# Fitting a helical minibinder to an Hpt domain

A surface that sets hydrophobic side chains beside positively charged ones poses a double problem: a binder must cover the former without burying the latter unpaired. The Hpt domain-containing protein from unclassified Massilia offered such a site, largely on helices.

Target sequence: MSAPDLQGKVDLMAKLFRGRLPVRFEKMNEALAACQAGAADPQAGLTELHRLLHSLAGAAGTFGLDGLGQQAKEIEHQVAALLANGQHSDADLARIGQALHTLQSKN

Starting 64-residue binder: SRFLRIAYQEIEEFVEDRVERIEREARRGGRSRREARREAEEIARLLLRIANEIAQELRRRASQ

Folding the sequences together gives this model.
């Protein structure tokens, strides 16, 4: 397989991946909402959000979208820090929410 | 391979998302659900063949 043939196929897989970004962001926003005060299990919401960001970072890197992958990883690290603390504030969630909004606006 | 594992996961999620979206939009159309799954599965088989070709080429280049 020539280099142009391989790149064309990789580009197709990257296009498949990019087409699913709206669904990924929707699920991330739902997970963030599950972290808010009064939720049944805010730590489960954070755990799910971490899982979604980890998956996004890995898939983005695999399909050659390194900028998106790095941005997702930075947010993943912020969420991981909150999980390690065992508690979080409304201000913490607002910062995560702003970071997710910025990530979504660029993609 | 790592590429192939991630590609399979993306393709599987593509199928699930497509079916779920159509089911959400056509809540009373039972035939539409079956047709959507069948179409999504056909696309998935083509995408899996392409993913396998990419993985084989990457392995070939790594051995050179």

On the target, Met13, Leu16 and Phe63 provided nonpolar surface, while Lys9, Arg20, Arg24 and Lys27 carried positive charge. The binder met them with two helices. All structures and binding effects described here were predicted from computer models, not measured. Each trial was compared with the reference, the best design up to that point.

## Trial 1: p.Phe3Leu/p.Glu13Lys/p.Phe14Leu

When these changes were introduced, the predicted complex was far weaker. In the first helix, binder Phe3 had rested against target Thr62 and Phe63, Glu13 had paired with target Arg20, and Phe14 had covered target Leu16. The variant could not be placed reliably. Charge repulsion and lost aromatic surface were both plausible causes.

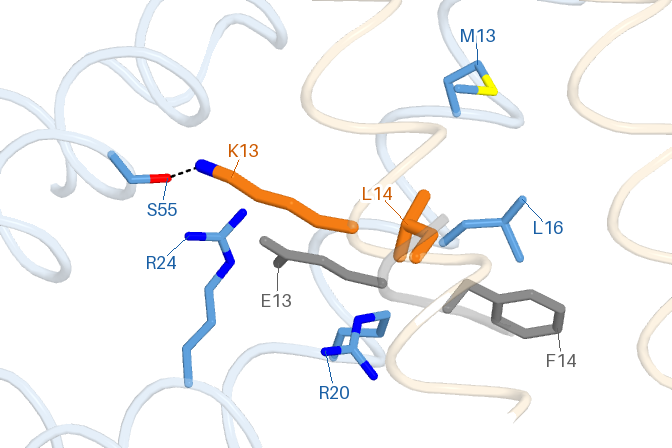
p.Phe14Leu and p.Glu13Lys near target Leu16, Arg20 and Arg24, with old side chains gray, new ones orange and target residues blue. In every panel, a dashed line is a polar contact in that particular model; the description keeps to bonds found in a majority of the models.

## Trial 2: p.Arg2Gln/p.Glu10Trp

For predicted binding, this pair was detrimental. Binder position 2 made no lasting contact either way. Trp10 reached target Met13, Leu16, Phe17 and Phe63, but gave up Glu10's salt bridges to target Arg20 and Arg24. Added nonpolar contact apparently could not replace charge pairing.

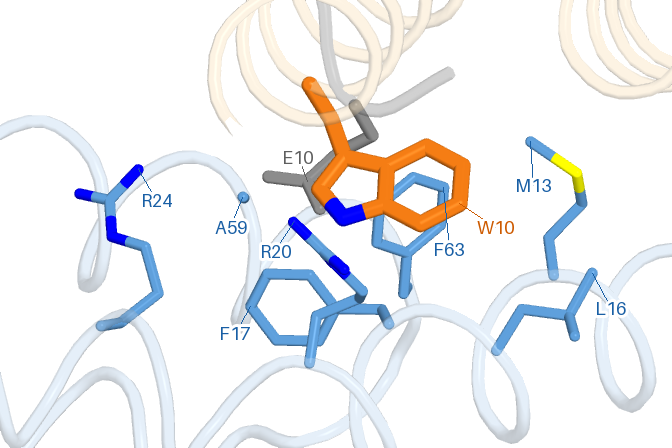
p.Glu10Trp among target Met13, Leu16, Phe17, Arg20, Arg24 and Phe63.

## Trial 3: p.Phe3Met

In this model, p.Phe3Met appeared to leave the binder far worse at binding, and no dependable pose emerged. Methionine is hydrophobic but flexible, so the result suggested that target Thr62 and Phe63 favored a rigid, flat ring.

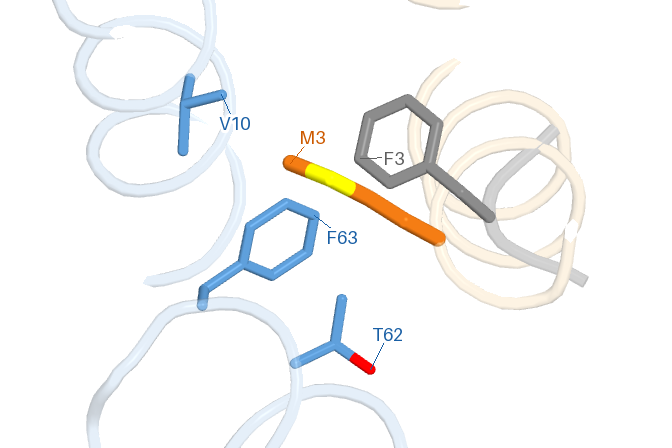
p.Phe3Met near target Val10, Thr62 and Phe63.

## Trial 4: p.Phe14Ile/p.Arg27Pro

With these changes, the binder likely ranked above the reference, and it became the new one. Binder Ile14 kept contact with target Leu16 and added Arg20. Pro27, in the binder's loop, stayed clear of the target but may have stiffened the turn. Neither change could be credited alone.

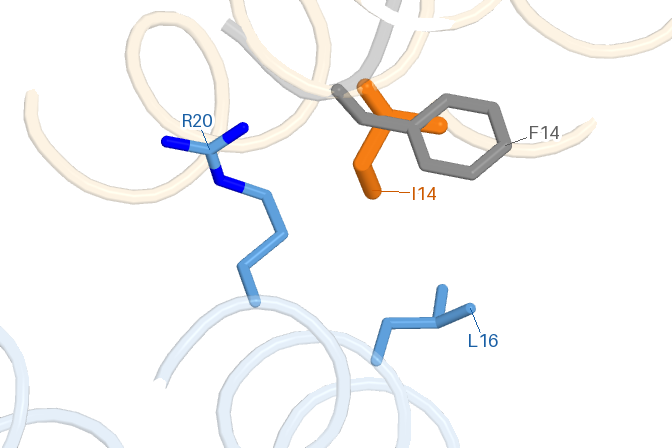
p.Phe14Ile beside target Leu16 and Arg20.

## Trial 5: p.Ile6Thr/p.Ala7Trp

When this pair was introduced, the modelled complex was far weaker. Binder Ile6 had spanned target Ala59, Thr62 and Phe63; Thr6 retained only Ala59. Trp7 engaged target Met13 and Phe63, which Ala7 had merely grazed, but binder Phe3, Glu10 and Ile11 lost contacts. The bulky indole may have displaced its neighbors.

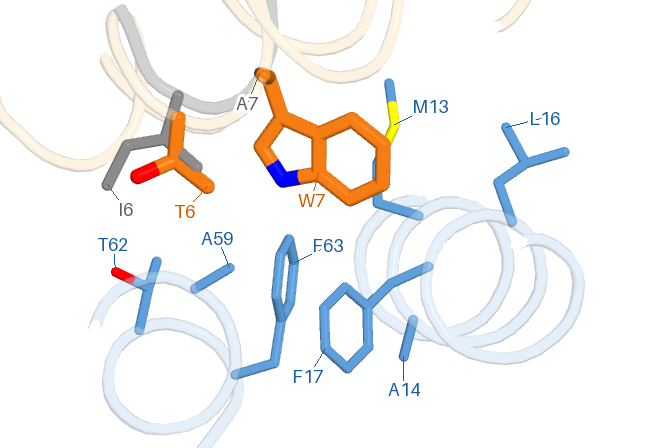
p.Ile6Thr and p.Ala7Trp near target Met13, Ala59, Thr62 and Phe63.

## Trial 6: p.Ile14Phe/p.Glu35Arg

As far as predicted binding went, this pair was neutral and was not kept. Restored binder Phe14 touched target Leu16 but not Arg20, and position 35, in the second helix, remained outside the interface. Either hydrophobic residue seemed acceptable at position 14.

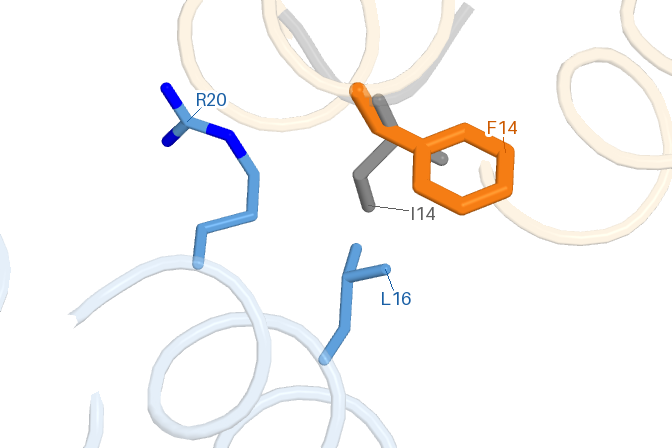
p.Ile14Phe beside target Leu16 and Arg20.

## Trial 7: p.Glu53Arg

In the model, p.Glu53Arg left the binder worse at binding. Glu53, on the second helix, had formed a salt bridge with target Lys9. Arginine lay against target Met1 and Lys9, presumably exchanging attraction for repulsion.

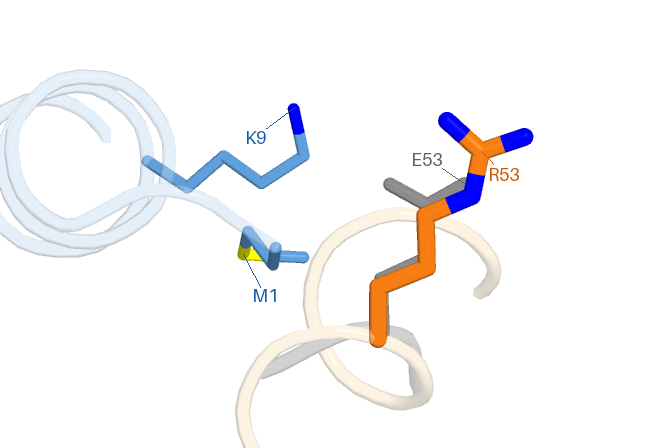
p.Glu53Arg beside target Met1 and Lys9.

## Trial 8: p.Ile6Thr/p.Ala7Leu/p.Ile14Phe

With these changes, the binder was predicted to outrank the reference, and all were carried forward. Binder Thr6 preserved isoleucine's contacts and added a hydrogen bond to target Thr62. Leu7 settled against target Met13 and Phe63, while Phe14 touched target Leu16 and Arg20. Because Thr6 had also appeared in trial 5, the contrast suggested that leucine fitted position 7 better than tryptophan, although position 14 differed too.

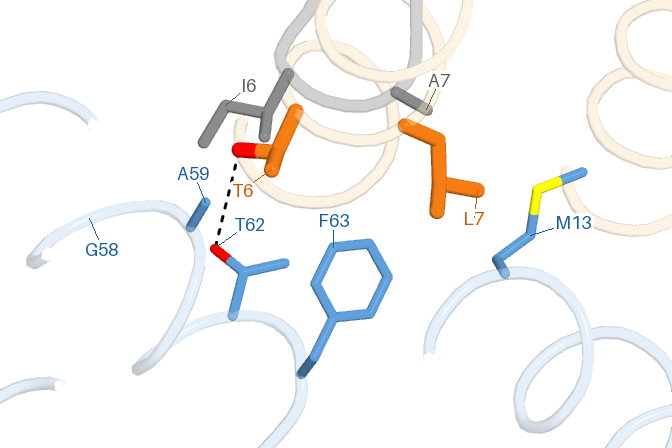
p.Ile6Thr and p.Ala7Leu near target Met13, Ala59, Thr62 and Phe63.

## Trial 9: p.Glu10Arg/p.Ala51Gly

When these changes were made, the computed complex was far weaker, and its arrangement was uncertain. Binder Arg10 put positive charge where glutamate had paired with target Arg20 and Arg24. Gly51 removed a methyl group near target Met13 and may have loosened the second helix. Either could have contributed.

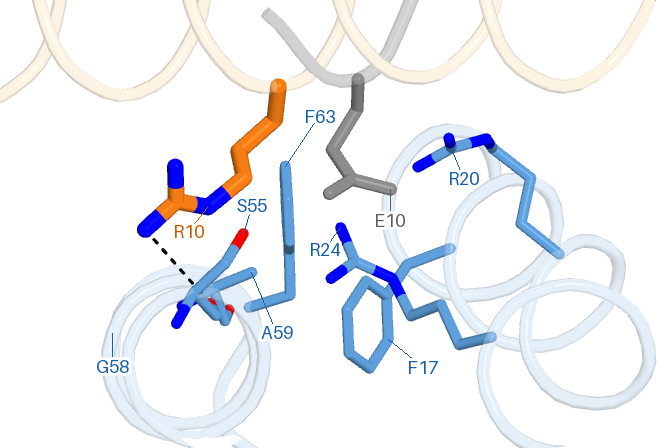
p.Glu10Arg near target Phe17, Arg20, Arg24 and Phe63.

## Trial 10: p.Glu57Met/p.Leu58Val

For predicted binding, this pair was strongly detrimental. Near the binder's C-terminus, Met57 kept glutamate's contacts with target Met1 and Leu6 and added Lys9, while Val58 lost leucine's light touch on target Leu6. These contacts hardly explained so large a decline; lost negative charge and valine's low helix propensity were possible causes.

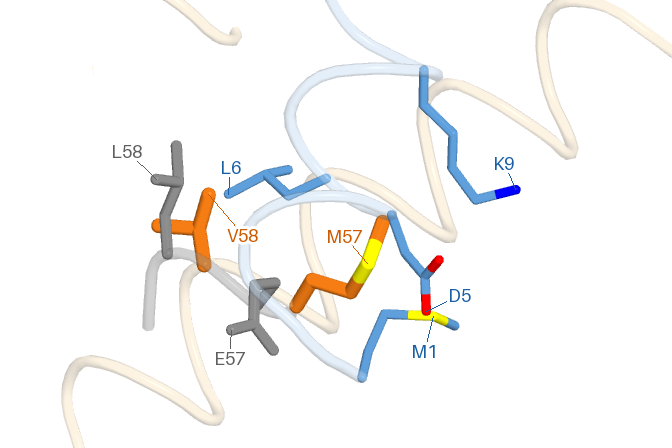
p.Glu57Met and p.Leu58Val near target Met1, Leu6 and Lys9.

## Trial 11: p.Glu57Leu

In this model, p.Glu57Leu appeared to leave the binder worse at binding. Like methionine, leucine added target Lys9 to the existing contacts with Met1 and Leu6. Both replacements removed an acid near that lysine, suggesting that the charge helped even without a salt bridge.

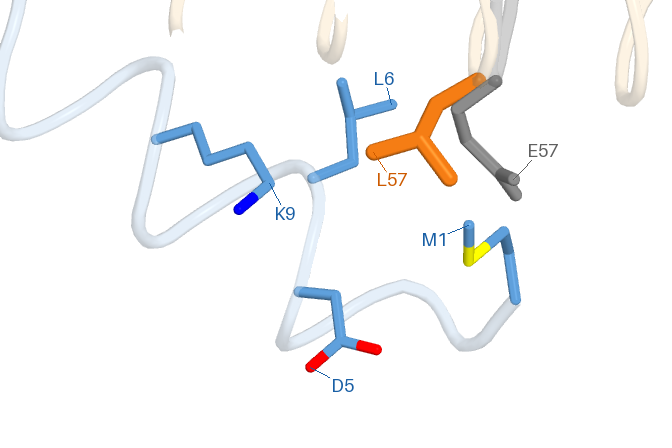
p.Glu57Leu near target Met1, Leu6 and Lys9.

## Trial 12: p.Thr6His/p.Glu20Tyr/p.Ile50Tyr

With these changes, the binder likely ranked below the reference. Binder His6 still hydrogen-bonded to target Thr62 but exchanged Phe63 for Gly58. Tyr20 only brushed target Glu30. Tyr50 kept target Lys9 but traded Met13 for Pro4 and Leu12. The larger rings may have fitted the nonpolar patch less well.

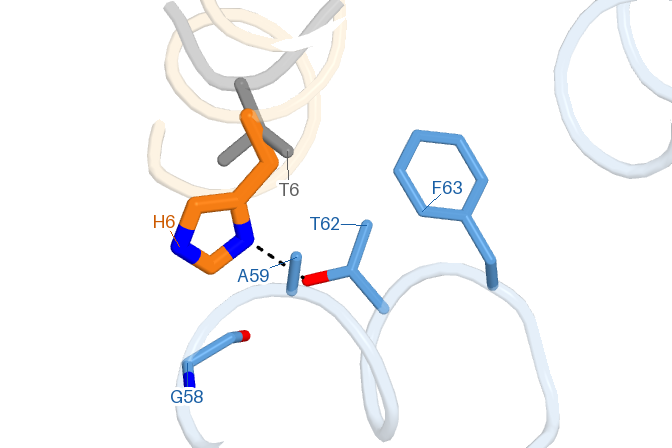
p.Thr6His near target Gly58, Ala59, Thr62 and Phe63.

## Trial 13: p.Glu13Ala/p.Glu20Tyr/p.Ile50Ala

When these changes were introduced, the predicted complex was far weaker. Binder Ala13 lost the salt bridges to target Arg20 and Arg24, and Ala50 no longer reached target Met13. Tyr20 lay along target Val23 and Lys27 and hydrogen-bonded to Glu30, but these peripheral gains apparently did not offset the truncations.

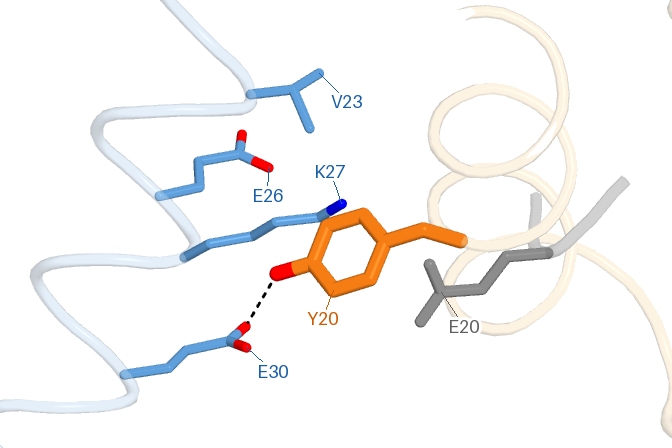
p.Glu20Tyr near target Val23, Lys27 and Glu30.

## Trial 14: p.Glu20Ser

As far as modelled binding went, p.Glu20Ser was neutral, and the reference stood. Neither side chain held a persistent target contact, consistent with a tolerant position at the rim.

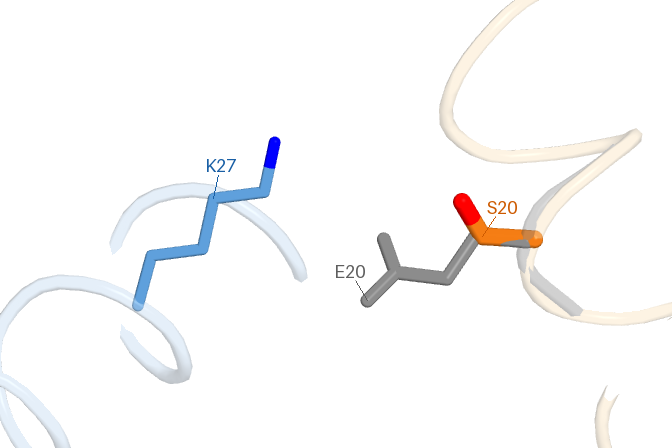
p.Glu20Ser near target Lys27.

## Trial 15: p.Ala51Val

In this model, p.Ala51Val appeared to leave the binder better at binding, and it entered the reference. Alanine had scarcely reached target Met13; valine made firm contact, while binder Ile50 lost its own. Binder Glu10 also regained target Phe17. The extra methyl groups probably filled a small hydrophobic gap.

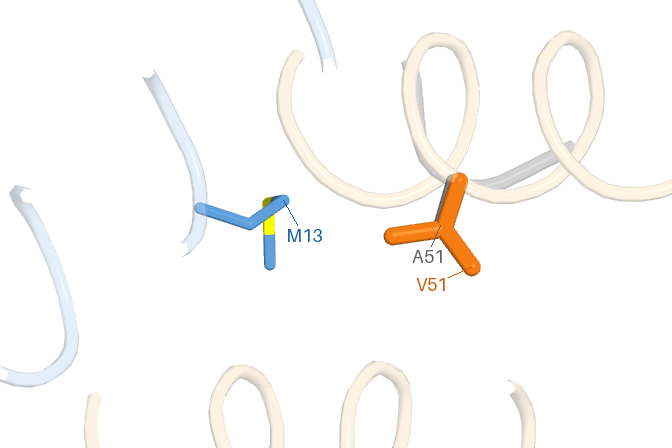
p.Ala51Val beside target Met13.

## Trial 16: p.Glu10Thr/p.Ile54Val

With this pair, the binder was predicted to rank far below the reference. Binder Thr10 touched target Met13, Leu16 and Phe17 but lacked the salt bridges to Arg20 and Arg24. The shorter Val54 kept target Leu6 and Lys9 but lost Val10. Every replacement of Glu10 had accompanied a decline, pointing to its carboxylate, although none was tested alone.

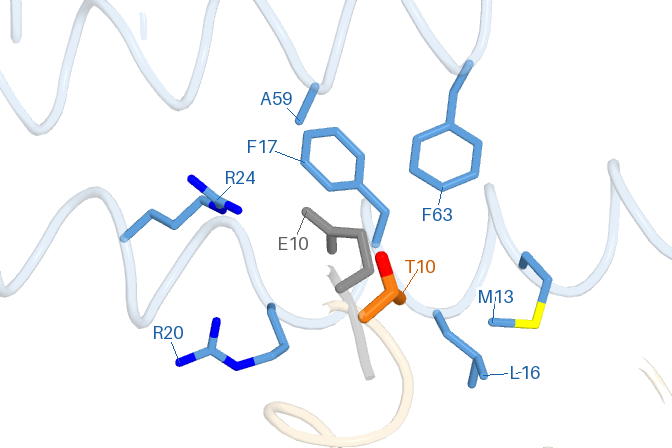
p.Glu10Thr among target Met13, Leu16, Phe17, Arg20 and Arg24.

## Trial 17: p.Phe14Tyr/p.Leu47Val

When this pair was introduced, the modelled complex was far weaker. Binder Phe14 and Leu47 had covered target Leu16 from opposite helices. Tyr14 instead met target Arg20, and Val47 met target Met13. Uncovering Leu16 was a likely cause.

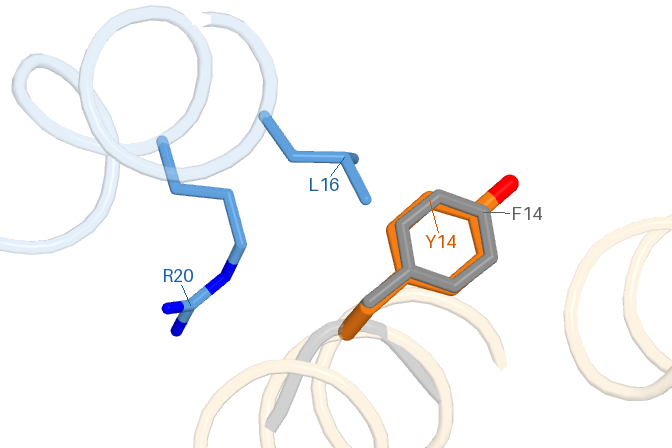
p.Phe14Tyr near target Leu16 and Arg20.

## Trial 18: p.Glu41Arg

For predicted binding, p.Glu41Arg was neutral and was not retained. This second-helix position lay outside the interface, which probably explained why charge reversal mattered so little.

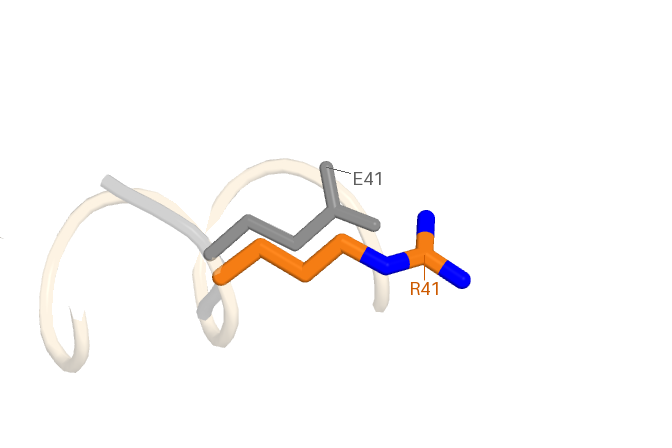
p.Glu41Arg, with no target residue close enough to be drawn.

## Trial 19: p.Arg31Pro

In the model, p.Arg31Pro left the binder no better or worse at binding, and it was not kept. Neither residue engaged the target, and proline is often tolerated at the start of a helix, where this position lay.

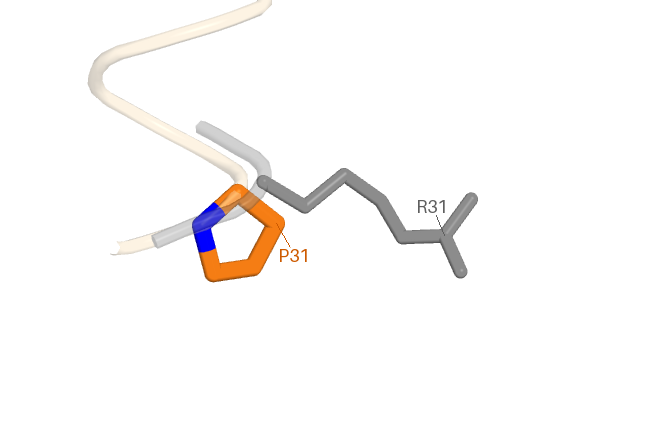
p.Arg31Pro, with no target residue near enough to be shown.

## The resulting design

The best design came from trial 15 and carried p.Ile6Thr/p.Ala7Leu/p.Arg27Pro/p.Ala51Val. It was predicted to bind far better than the starting design, with a confidently modelled interface.

Final sequence: SRFLRTLYQEIEEFVEDRVERIEREAPRGGRSRREARREAEEIARLLLRIVNEIAQELRRRASQ

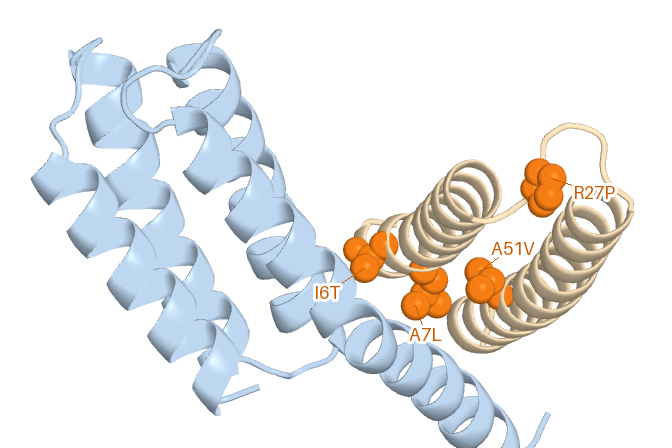
The final complex, with the target pale blue, the binder pale orange and side chains that differ from the start as orange spheres.

## What the target favored

The predictions favored a hydrophobic center built from closely fitting side chains. Binder Leu7, Ile11 and Val51 surrounded target Met13; Phe14 and Leu47 covered target Leu16; and Ile54 lay across target Leu6, Lys9 and Val10. Near target Thr62, the models preferred an aromatic ring at binder position 3 and accommodated a small hydrogen-bonding threonine at position 6.

Around this center, they favored acids: binder Glu10 and Glu13 for target Arg20 and Arg24, Asp17 for target Arg20 and Lys27, Glu53 for target Lys9, and Glu57 nearby. Binder positions 20, 31, 35 and 41 appeared more permissive.

The predictions argued against reversing the interfacial charges, exchanging those acids for hydrophobic residues, or replacing Phe3 with a nonaromatic residue. Less certainly, because the changes came in groups, they disfavored tryptophan at binder position 7 and shorter side chains at positions 47, 50 and 54. New contacts were no guarantee of better predicted binding, particularly when they cost a complementary charge.